The binder, an antibody Fv, covers a largely helical surface of a DNA-binding MarR family transcriptional regulator from Desulfovibrionaceae. This surface extends onto neighbouring loops and strands and mixes charged side chains with nonpolar ones.

Target sequence: MPAQYQIDRFRHFNRFYTNYLGLLGNSLYGSEVNLSEARVLFELDGRPGSPARDLAARLGLDKGYLSRMLKRFARHGWLEETPSPDDARVKELRLSHAGTLFMAGLHRAAAGQAEEALAHLAPRDRTRLLDAMATIESVLAR

Starting design: VH: QVQLVQSGAEVKKPGASVKVSCKAFGYIFTDADIHWVRQAPGQGLEWVGWIDPEDGKTRYAQKFQGRVTMTRDTSISTAYMELSRLRSDDTAVYYCARQLFFGVPGLDSWGQGTMVTVSS VL: DIQMTQSPSSVSASVGDRVTIACQASQYVKAKLNWYQQRPGKAPQLLIYAAGILQSGVPSRFSGSGSGTDFTLTINSLQPEDFATYYCQQYGYYPTTFGGGTKLEIK

Here is the predicted structure of the unmutated complex.
């Protein structure tokens, strides 16, 4: 059983880091999307032509919630749908040109945030931070 | 610190099979697709396919459909590509490379490559 | 399949020169284009994604532009380490396809 001080430290880190990333609001990096919406857009960017069922399964998303996101993306003009060559009843989802440009903006914003954070650190602290992040990933990946 | 380490060079005869391994270090293995890309001597890059380590789903280029099988063992963070019924024009360096799911839409880390030589 | 045509196939240049490499897709791929650098005997390395965004750690002398079918990689003020082969890759449609490469040689 974990000790109470370990639980408290873990929760403290979560509060700190979610504030640091700006995840408490409805806007990621000052953009029009939140974290969940960004995850869907990243998936469509990396695996063009995915049907909605595959997106929901891969991201662990409720199908109704995903459906509402995709409608919002469509209203922004960010999506294209095409029939699958294997089964015309299945729609393949891709980012439109406008959606692709929006994702380019998200990539620049994410990179800019990382660059700004790292640029304010001495090289030694930069290394320590990245090592700590790698340790967190390794430990929690189970 | 991300690293993909591939198995050593192979020499095979036409008609044989080869299985190349790709062991991942420094990131969560199931957070990225593993792509396989080959390069014949003096030639450009050709995509073979990808595997999703989480569920084993694959996608192959049509050219390799029926001859390639991609698998993985998540307990040792290793992906495999098996190519059967080898021909002399399968002689190439075979690379694995990752595409991180919540990241940039490119192959941001590559293995060192595995030379596969198919000769009589 | 979408064919990616790179030009020139090779270019000879001096340290300090500005070099431009073209890549043309046989169909519209939006801005879904990556650039890779491959030094002799080494694996490719990602330079640019989404047509114009530099990968982390890539020097600012590299830039990419274009959308649709016509794309350009530009290297300002060539350095000795830039002599390599460069490949574009479209990732808008499967199978993802690469250009034939452009070999950049020291003059």
């Amino acid at each position: 059983m974990p000790a109470q001080y370990q639980i408290d430290r873990f929760r403290h880190f979560n509060r700190f880091y979610t504030n640091y990333l700006g995840l408490l609001g409805n806007s990621l990096y000052g953009s029009e999307v939140n974290l969940s919406e960004a995850r869907v857009l990243f998936e469509l960017d990396g695996r063009p032509g995915s049907p909605a069922r595959d997106l929901a399964a891969r991201l662990g998303l409720d199908k109704g919630y995903l459906s509402r996101m995709l409608k919002r993306f469509a209203r922004h003009g960010w999506l294209e749908e095409t029939p699958s060559p294997d089964d015309a009843r299945v729609k393949e989802l891709r980012l439109s040109h406008a959606g692709t440009l929006f994702m380019a903006g998200l990539h620049r914003a994410a990179a800019g945030q990382a660059e700004e954070a790292l640029a304010h650190l001495a090289p030694r602290d930069r290394t320590r931070l990245l090592d700590a992040m790698a340790t967190i990933e390794s430990v929690l990946a189970r | 610190q991300v690293q993909l380490v591939q198995s050593g060079a192979e020499v095979k005869k036409p008609g044989a099979s080869v299985k190349v391994s790709c062991k991942a270090f420094g990131y969560i293995f199931t957070d990225a697709d593993i792509h396989w890309v080959r390069q014949a001597p003096g030639q450009g890059l050709e995509w073979v396919g990808w595997i999703d380590p989480e569920d084993g789903k694959t996608r192959y280029a049509q050219k390799f459909q029926g001859r390639v099988t991609m698998t993985r063992d998540t307990s040792i963070s290793t992906a495999y590509m098996e190519l059967s019924r080898l021909r002399s024009d399968d002689t190439a360096v075979y690379y694995c490379a990752r595409q991180l799911f919540f990241g940039v839409p490119g192959l941001d880390s590559w293995g060192q490559g595995t030379m596969v030589t198919v000769s009589s | 399949d979408i064919q990616m045509t790179q030009s020139p196939s090779s270019v000879s240049a001096s340290v300090g020169d500005r070099v431009t490499i073209a890549c043309q897709a046989s169909q519209y791929v939006k801005a879904k284009l990556n650039w890779y650098q491959q030094r002799p005997g080494k694996a490719p390395q990602l330079l640019i994604y989404a047509a114009g965004i530099l990968q982390s750690g890539v020097p600012s002398r590299f830039s990419g532009s274009g959308s649709g079918t016509d794309f350009t990689l530009t290297i300002n003020s060539l350095q000795p380490e830039d002599f390599a082969t460069y490949y574009c890759q479209q990732y808008g449609y499967y199978p993802t396809t690469f250009g034939g490469g452009t070999k950049l040689e020291i003059k």

All structures and binding outcomes here are computed, and none has been checked by experiment. Binder residues are marked HC (heavy chain) or LC (light chain), and unmarked residues belong to the target. Numbering runs sequentially along each chain. Each variant is compared with its parent, the best design so far.

## HC F101P

How would you characterise the impact of HC F101P on the bound state?

It is predicted to be greatly destabilised. In the parent, HC Phe101 of CDR-H3 rests against the target's Arg47 and Arg58. With proline, the binder cannot be placed reliably, perhaps because proline both shortens the side chain and constrains the loop. The parent stays.

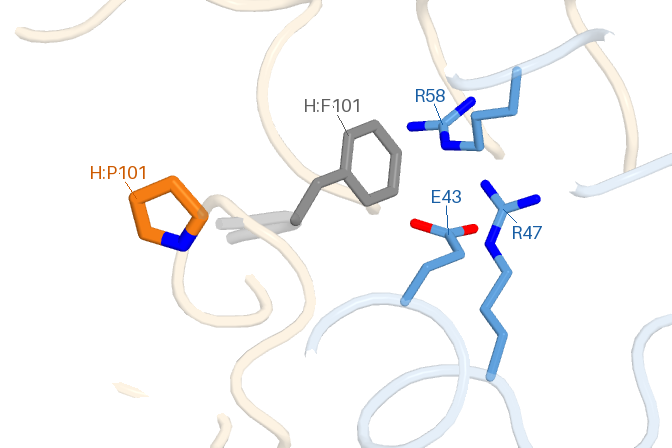
HC F101P is overlaid on the parent's pose near Glu43, Arg47 and Arg58, with the old side chain gray, the new one orange and target residues blue. Each close-up shows one of several predicted models, with close polar atoms joined by dashes; some don't hold up in repeat predictions, and the text doesn't count them.

## LC K32H

Is LC K32H expected to be affinity-enhancing or affinity-reducing?

It is expected to be strongly reducing, and is dropped. LC Lys32 in CDR-L1 forms a salt bridge with Asp45, whereas the histidine variant has no convincing bound arrangement. A rigid, mostly neutral ring may be poorly shaped to reach this carboxylate.

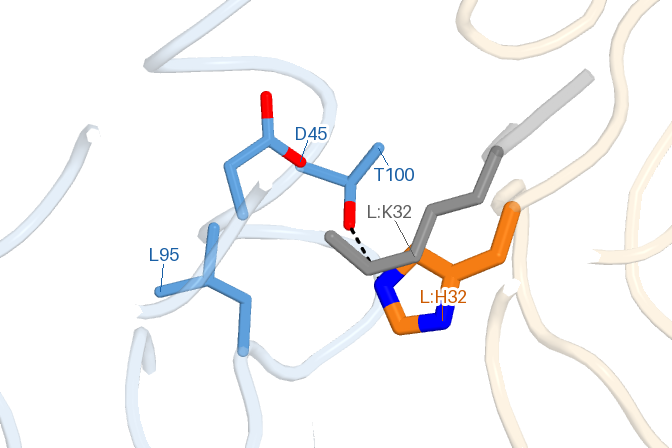
LC K32H is shown with Asp45, Leu95 and Thr100.

## LC Y28L

Is complex formation with the target favoured or disfavoured by LC Y28L?

Neither; predicted formation is essentially unaffected, so the parent stays. LC Tyr28 in CDR-L1 lies against His97 and hydrogen-bonds to it, while leucine makes no lasting contact. Shifts elsewhere, including a new hydrogen bond from LC Lys32 to the Leu95 backbone, may compensate.

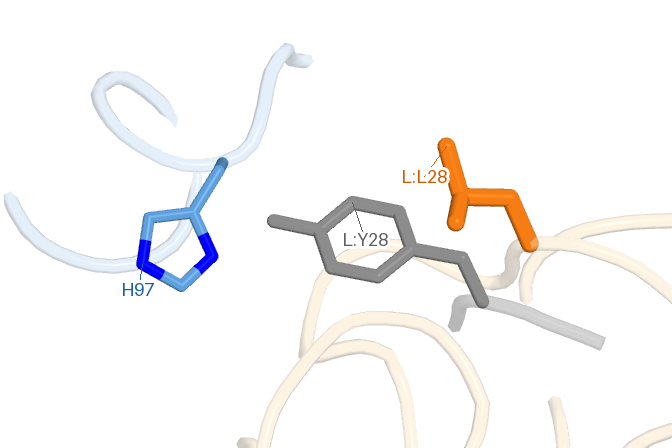
LC Y28L is shown beside His97.

## LC A31L

What does LC A31L do to the bound state?

It greatly stabilises the modelled complex. LC Ala31 in CDR-L1 only grazes His97 and Thr100, but leucine settles against Thr100 and Leu101. The larger side chain probably buries nonpolar surface that alanine cannot reach. LC Lys32 also gains a hydrogen bond to the Asp45 backbone, although HC Pro105 leaves His107. This variant becomes the parent.

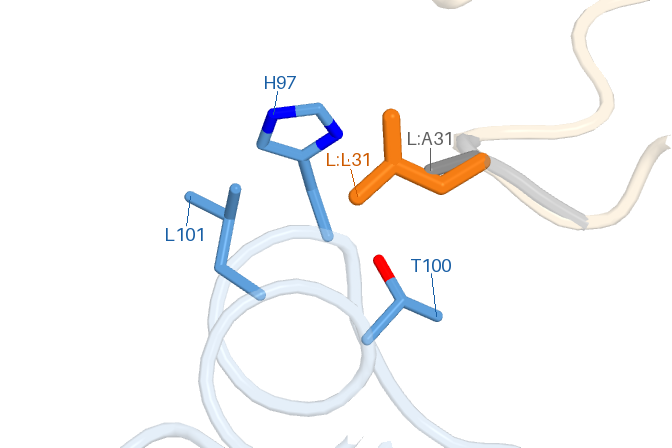
LC A31L is shown with His97, Thr100 and Leu101.

## LC Y94E

Would you expect LC Y94E to enhance or reduce affinity?

A large reduction is expected. In the current parent, LC Tyr94 of CDR-L3 sits against Pro48; with glutamate, no dependable complex emerges. Aromatic rings pair well with proline, and a carboxylate is probably a poor substitute. Tyrosine is retained.

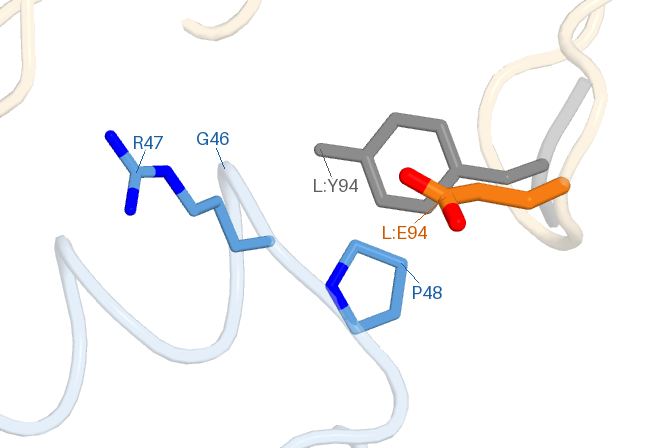
LC Y94E is shown with Gly46, Arg47 and Pro48.

## HC F102Y + HC P105L

Is complex formation favoured or disfavoured by HC F102Y + HC P105L?

It is predicted to be strongly disfavoured, and neither mutation is kept. In CDR-H3, HC Phe102 nestles among Leu35, Ala38, Arg39 and Phe42, while HC Pro105 touches Asp45. The variant's placement is uncertain. Burying a hydroxyl or loosening the loop could be costly, but the two effects cannot be separated.

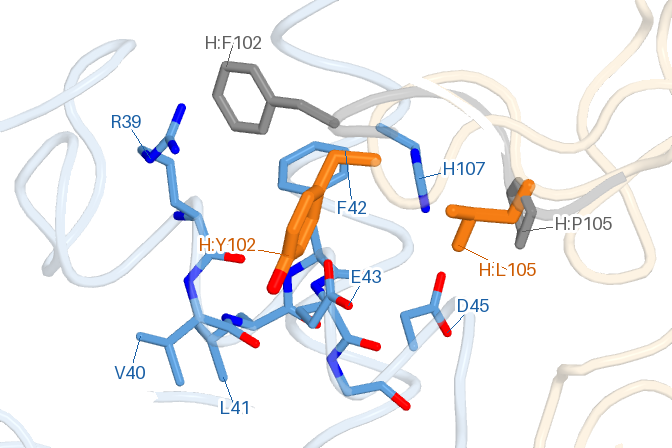
HC F102Y + HC P105L is overlaid on the parent's pose near Arg39, Phe42, Asp45 and His107.

## HC Q99A + HC F101G

How does the bound state respond to HC Q99A + HC F101G?

It is predicted to be severely destabilised, so the parent stands. HC Gln99 hydrogen-bonds to the Gly46 backbone, and HC Phe101 leans on Arg58. Trimming both leaves no trustworthy binding geometry. Lost contacts or a floppier CDR-H3 may be responsible, and neither mutation can be singled out.

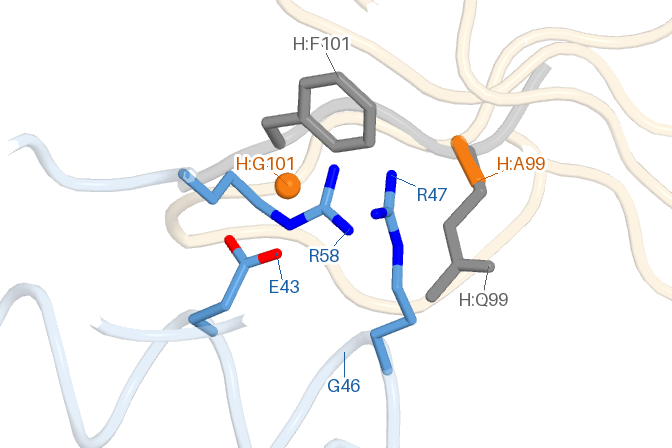
HC Q99A + HC F101G is shown with Glu43, Gly46, Arg47 and Arg58.

## HC K57V + LC I53V

Is HC K57V + LC I53V expected to raise or lower affinity?

It is expected to lower affinity sharply, and is discarded. In CDR-H2, valine gives up the salt bridge from HC Lys57 to Asp54. In CDR-L2, LC Ile53 contacts Ala104, His107 and Arg108, but the shorter valine misses His107. CDR-L3 also loses its Pro48 contact and a hydrogen bond to Arg94. Each mutation's share of the damage is unknown.

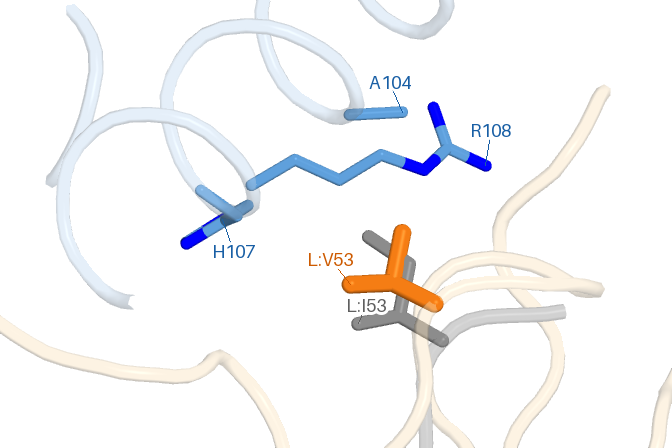
LC I53V is shown with Ala104, His107 and Arg108.

## HC G103A

Does HC G103A favour or disfavour complex formation?

It disfavours formation in the prediction, so glycine stays. Either residue at this CDR-H3 position merely brushes Phe42 and His107, so the local contacts do not explain the result. Elsewhere, the backbone of LC Gly92 loses its hydrogen bond to Arg94.

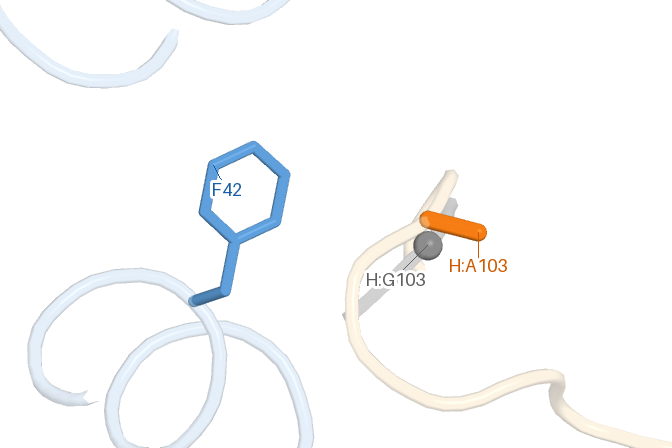
HC G103A is shown beside Phe42.

## HC D52Q

How would you describe the effect of HC D52Q on the bound state?

The modelled state is much less stable. HC Asp52 in CDR-H2 forms salt bridges with Arg47 and Arg58, whereas glutamine simply rests against Arg58. HC Trp50 also loses contact with Arg47, among other shifts. The arginine pair appears to need a negative charge here, and aspartate is kept.

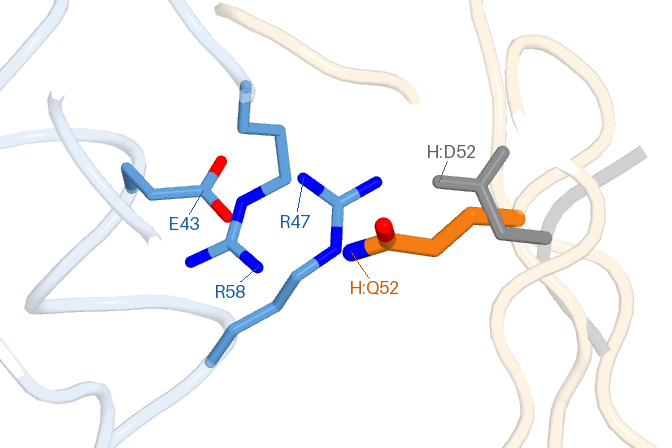
HC D52Q is shown with Glu43, Arg47 and Arg58.

## LC K30H

Is LC K30H likely to be affinity-enhancing or affinity-reducing?

It is expected to be reducing, and is not adopted. LC Lys30 in CDR-L1 forms a salt bridge with Glu80 and lies along Leu95, Ser96, His97 and Thr100. Histidine hydrogen-bonds to Glu80 and the His97 backbone but packs only against His97. Neighbouring LC Lys32 also trades Asp45 for Leu95. The new hydrogen bonds apparently cannot replace the lost charge pairing and reach.

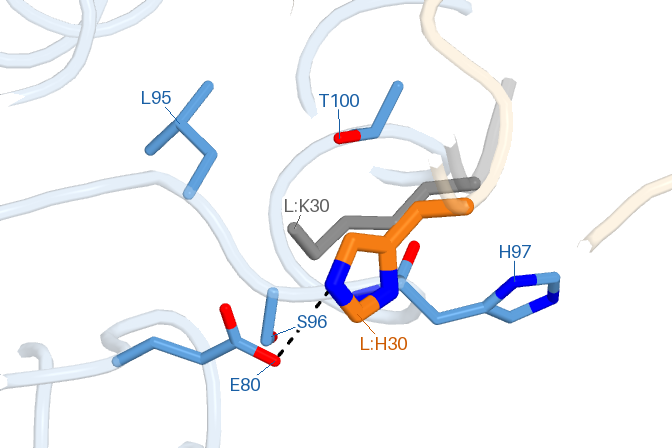
LC K30H is shown with Glu80, Leu95, Ser96, His97 and Thr100.

## LC Y94T

Is association with the target favoured or disfavoured by LC Y94T?

It is computed to be heavily disfavoured, leaving the parent unchanged. Threonine removes the ring that meets Pro48, and the binder again has no well-defined placement. Since a neutral replacement suffers as glutamate does, the missing aromatic surface is the likelier common cause.

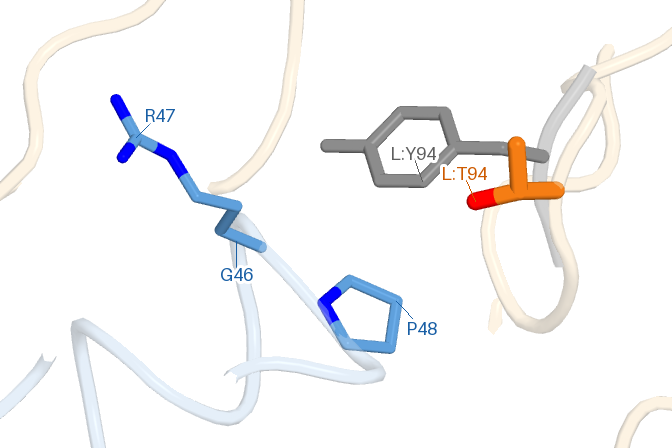
LC Y94T is shown with Gly46, Arg47 and Pro48.

## LC K32Q

What impact does LC K32Q have on the bound state?

The bound state is predicted to be stabilised. Glutamine replaces lysine's salt bridge and backbone bond to Asp45 with a neutral hydrogen bond to that residue, and still touches Thr100. Nearby, LC Tyr28 gains packing against His97 and LC Lys30 bonds to the Leu95 backbone. Given histidine's earlier result, flexible polar reach may matter more than charge. This variant becomes the parent.

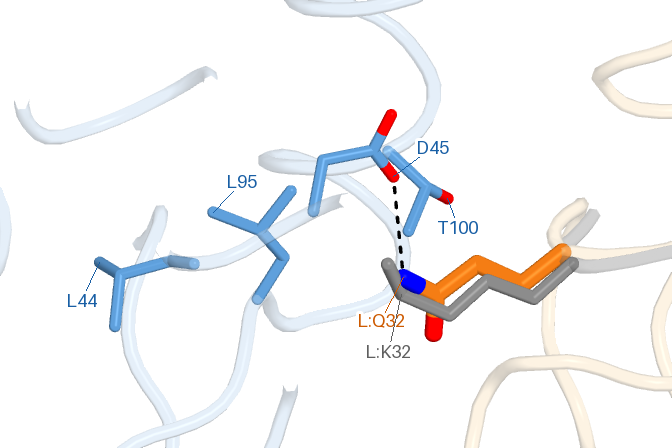
LC K32Q is shown with Leu44, Asp45, Leu95 and Thr100.

## HC F101R + LC G92D

Should HC F101R + LC G92D enhance or reduce affinity?

It is expected to enhance affinity, and both mutations are carried forward. HC Arg101 keeps phenylalanine's contact with Arg58 and adds a hydrogen bond to its backbone, despite bringing like charges together. In CDR-L3, LC Asp92 retains glycine's backbone hydrogen bond to Arg94, and its charge may suit that arginine. HC Ile28 also gains contact with Glu137. Neither mutation can be credited alone.

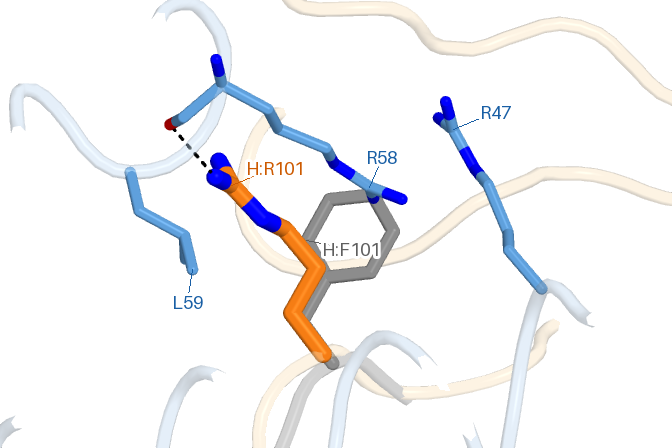
HC F101R is shown with Arg47, Arg58 and Leu59.

## LC Y91W

Is complex formation favoured or disfavoured by LC Y91W?

Neither; the prediction is about the same, and the parent stays. LC Tyr91 in CDR-L3 scarcely reaches Asp45 and Pro48, while tryptophan hydrogen-bonds to the backbones of Asp45 and Gly46. LC Lys30 loses packing against Leu95, which may offset the gain.

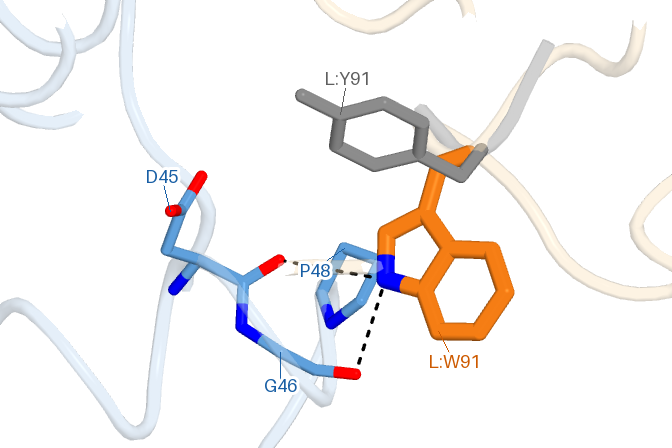
LC Y91W is shown with Asp45, Gly46 and Pro48.

## What the target wants

The best design overall carries HC F101R + LC A31L + LC K32Q + LC G92D and is predicted to bind far better than the starting design.

Final design: VH: QVQLVQSGAEVKKPGASVKVSCKAFGYIFTDADIHWVRQAPGQGLEWVGWIDPEDGKTRYAQKFQGRVTMTRDTSISTAYMELSRLRSDDTAVYYCARQLRFGVPGLDSWGQGTMVTVSS VL: DIQMTQSPSSVSASVGDRVTIACQASQYVKLQLNWYQQRPGKAPQLLIYAAGILQSGVPSRFSGSGSGTDFTLTINSLQPEDFATYYCQQYDYYPTTFGGGTKLEIK

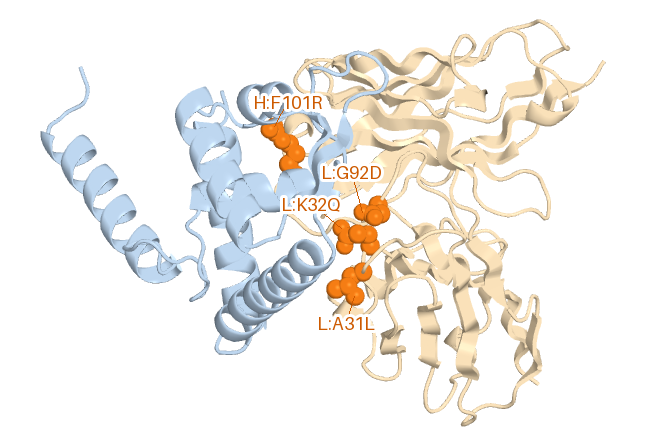
The final complex is shown with the target pale blue, the binder pale orange and the mutated side chains as orange spheres.

The predictions favour complementary charges: aspartates at HC 33 and HC 52 facing Arg47 and Arg58, lysine at LC 30 facing Glu80, and probably lysine at HC 57 facing Asp54. Opposite Asp45, however, they prefer neutral glutamine at LC 32.

They also favour leucine at LC 31 against Thr100 and Leu101, the clearest single gain, and an aromatic ring at LC 94 against Pro48. With less certainty, because the evidence comes largely from paired mutations, they support a long side chain at HC 101 along Arg58, together with HC Gln99, HC Phe102, HC Pro105, LC Ile53 and LC Asp92.

They argue against proline at HC 101, alanine at HC 103, histidine at LC 30 or LC 32, neutralising HC Asp52 and removing the ring of LC Tyr94. LC 28 and LC 91 tolerate the replacements tried, so a contact lost or gained need not change predicted binding.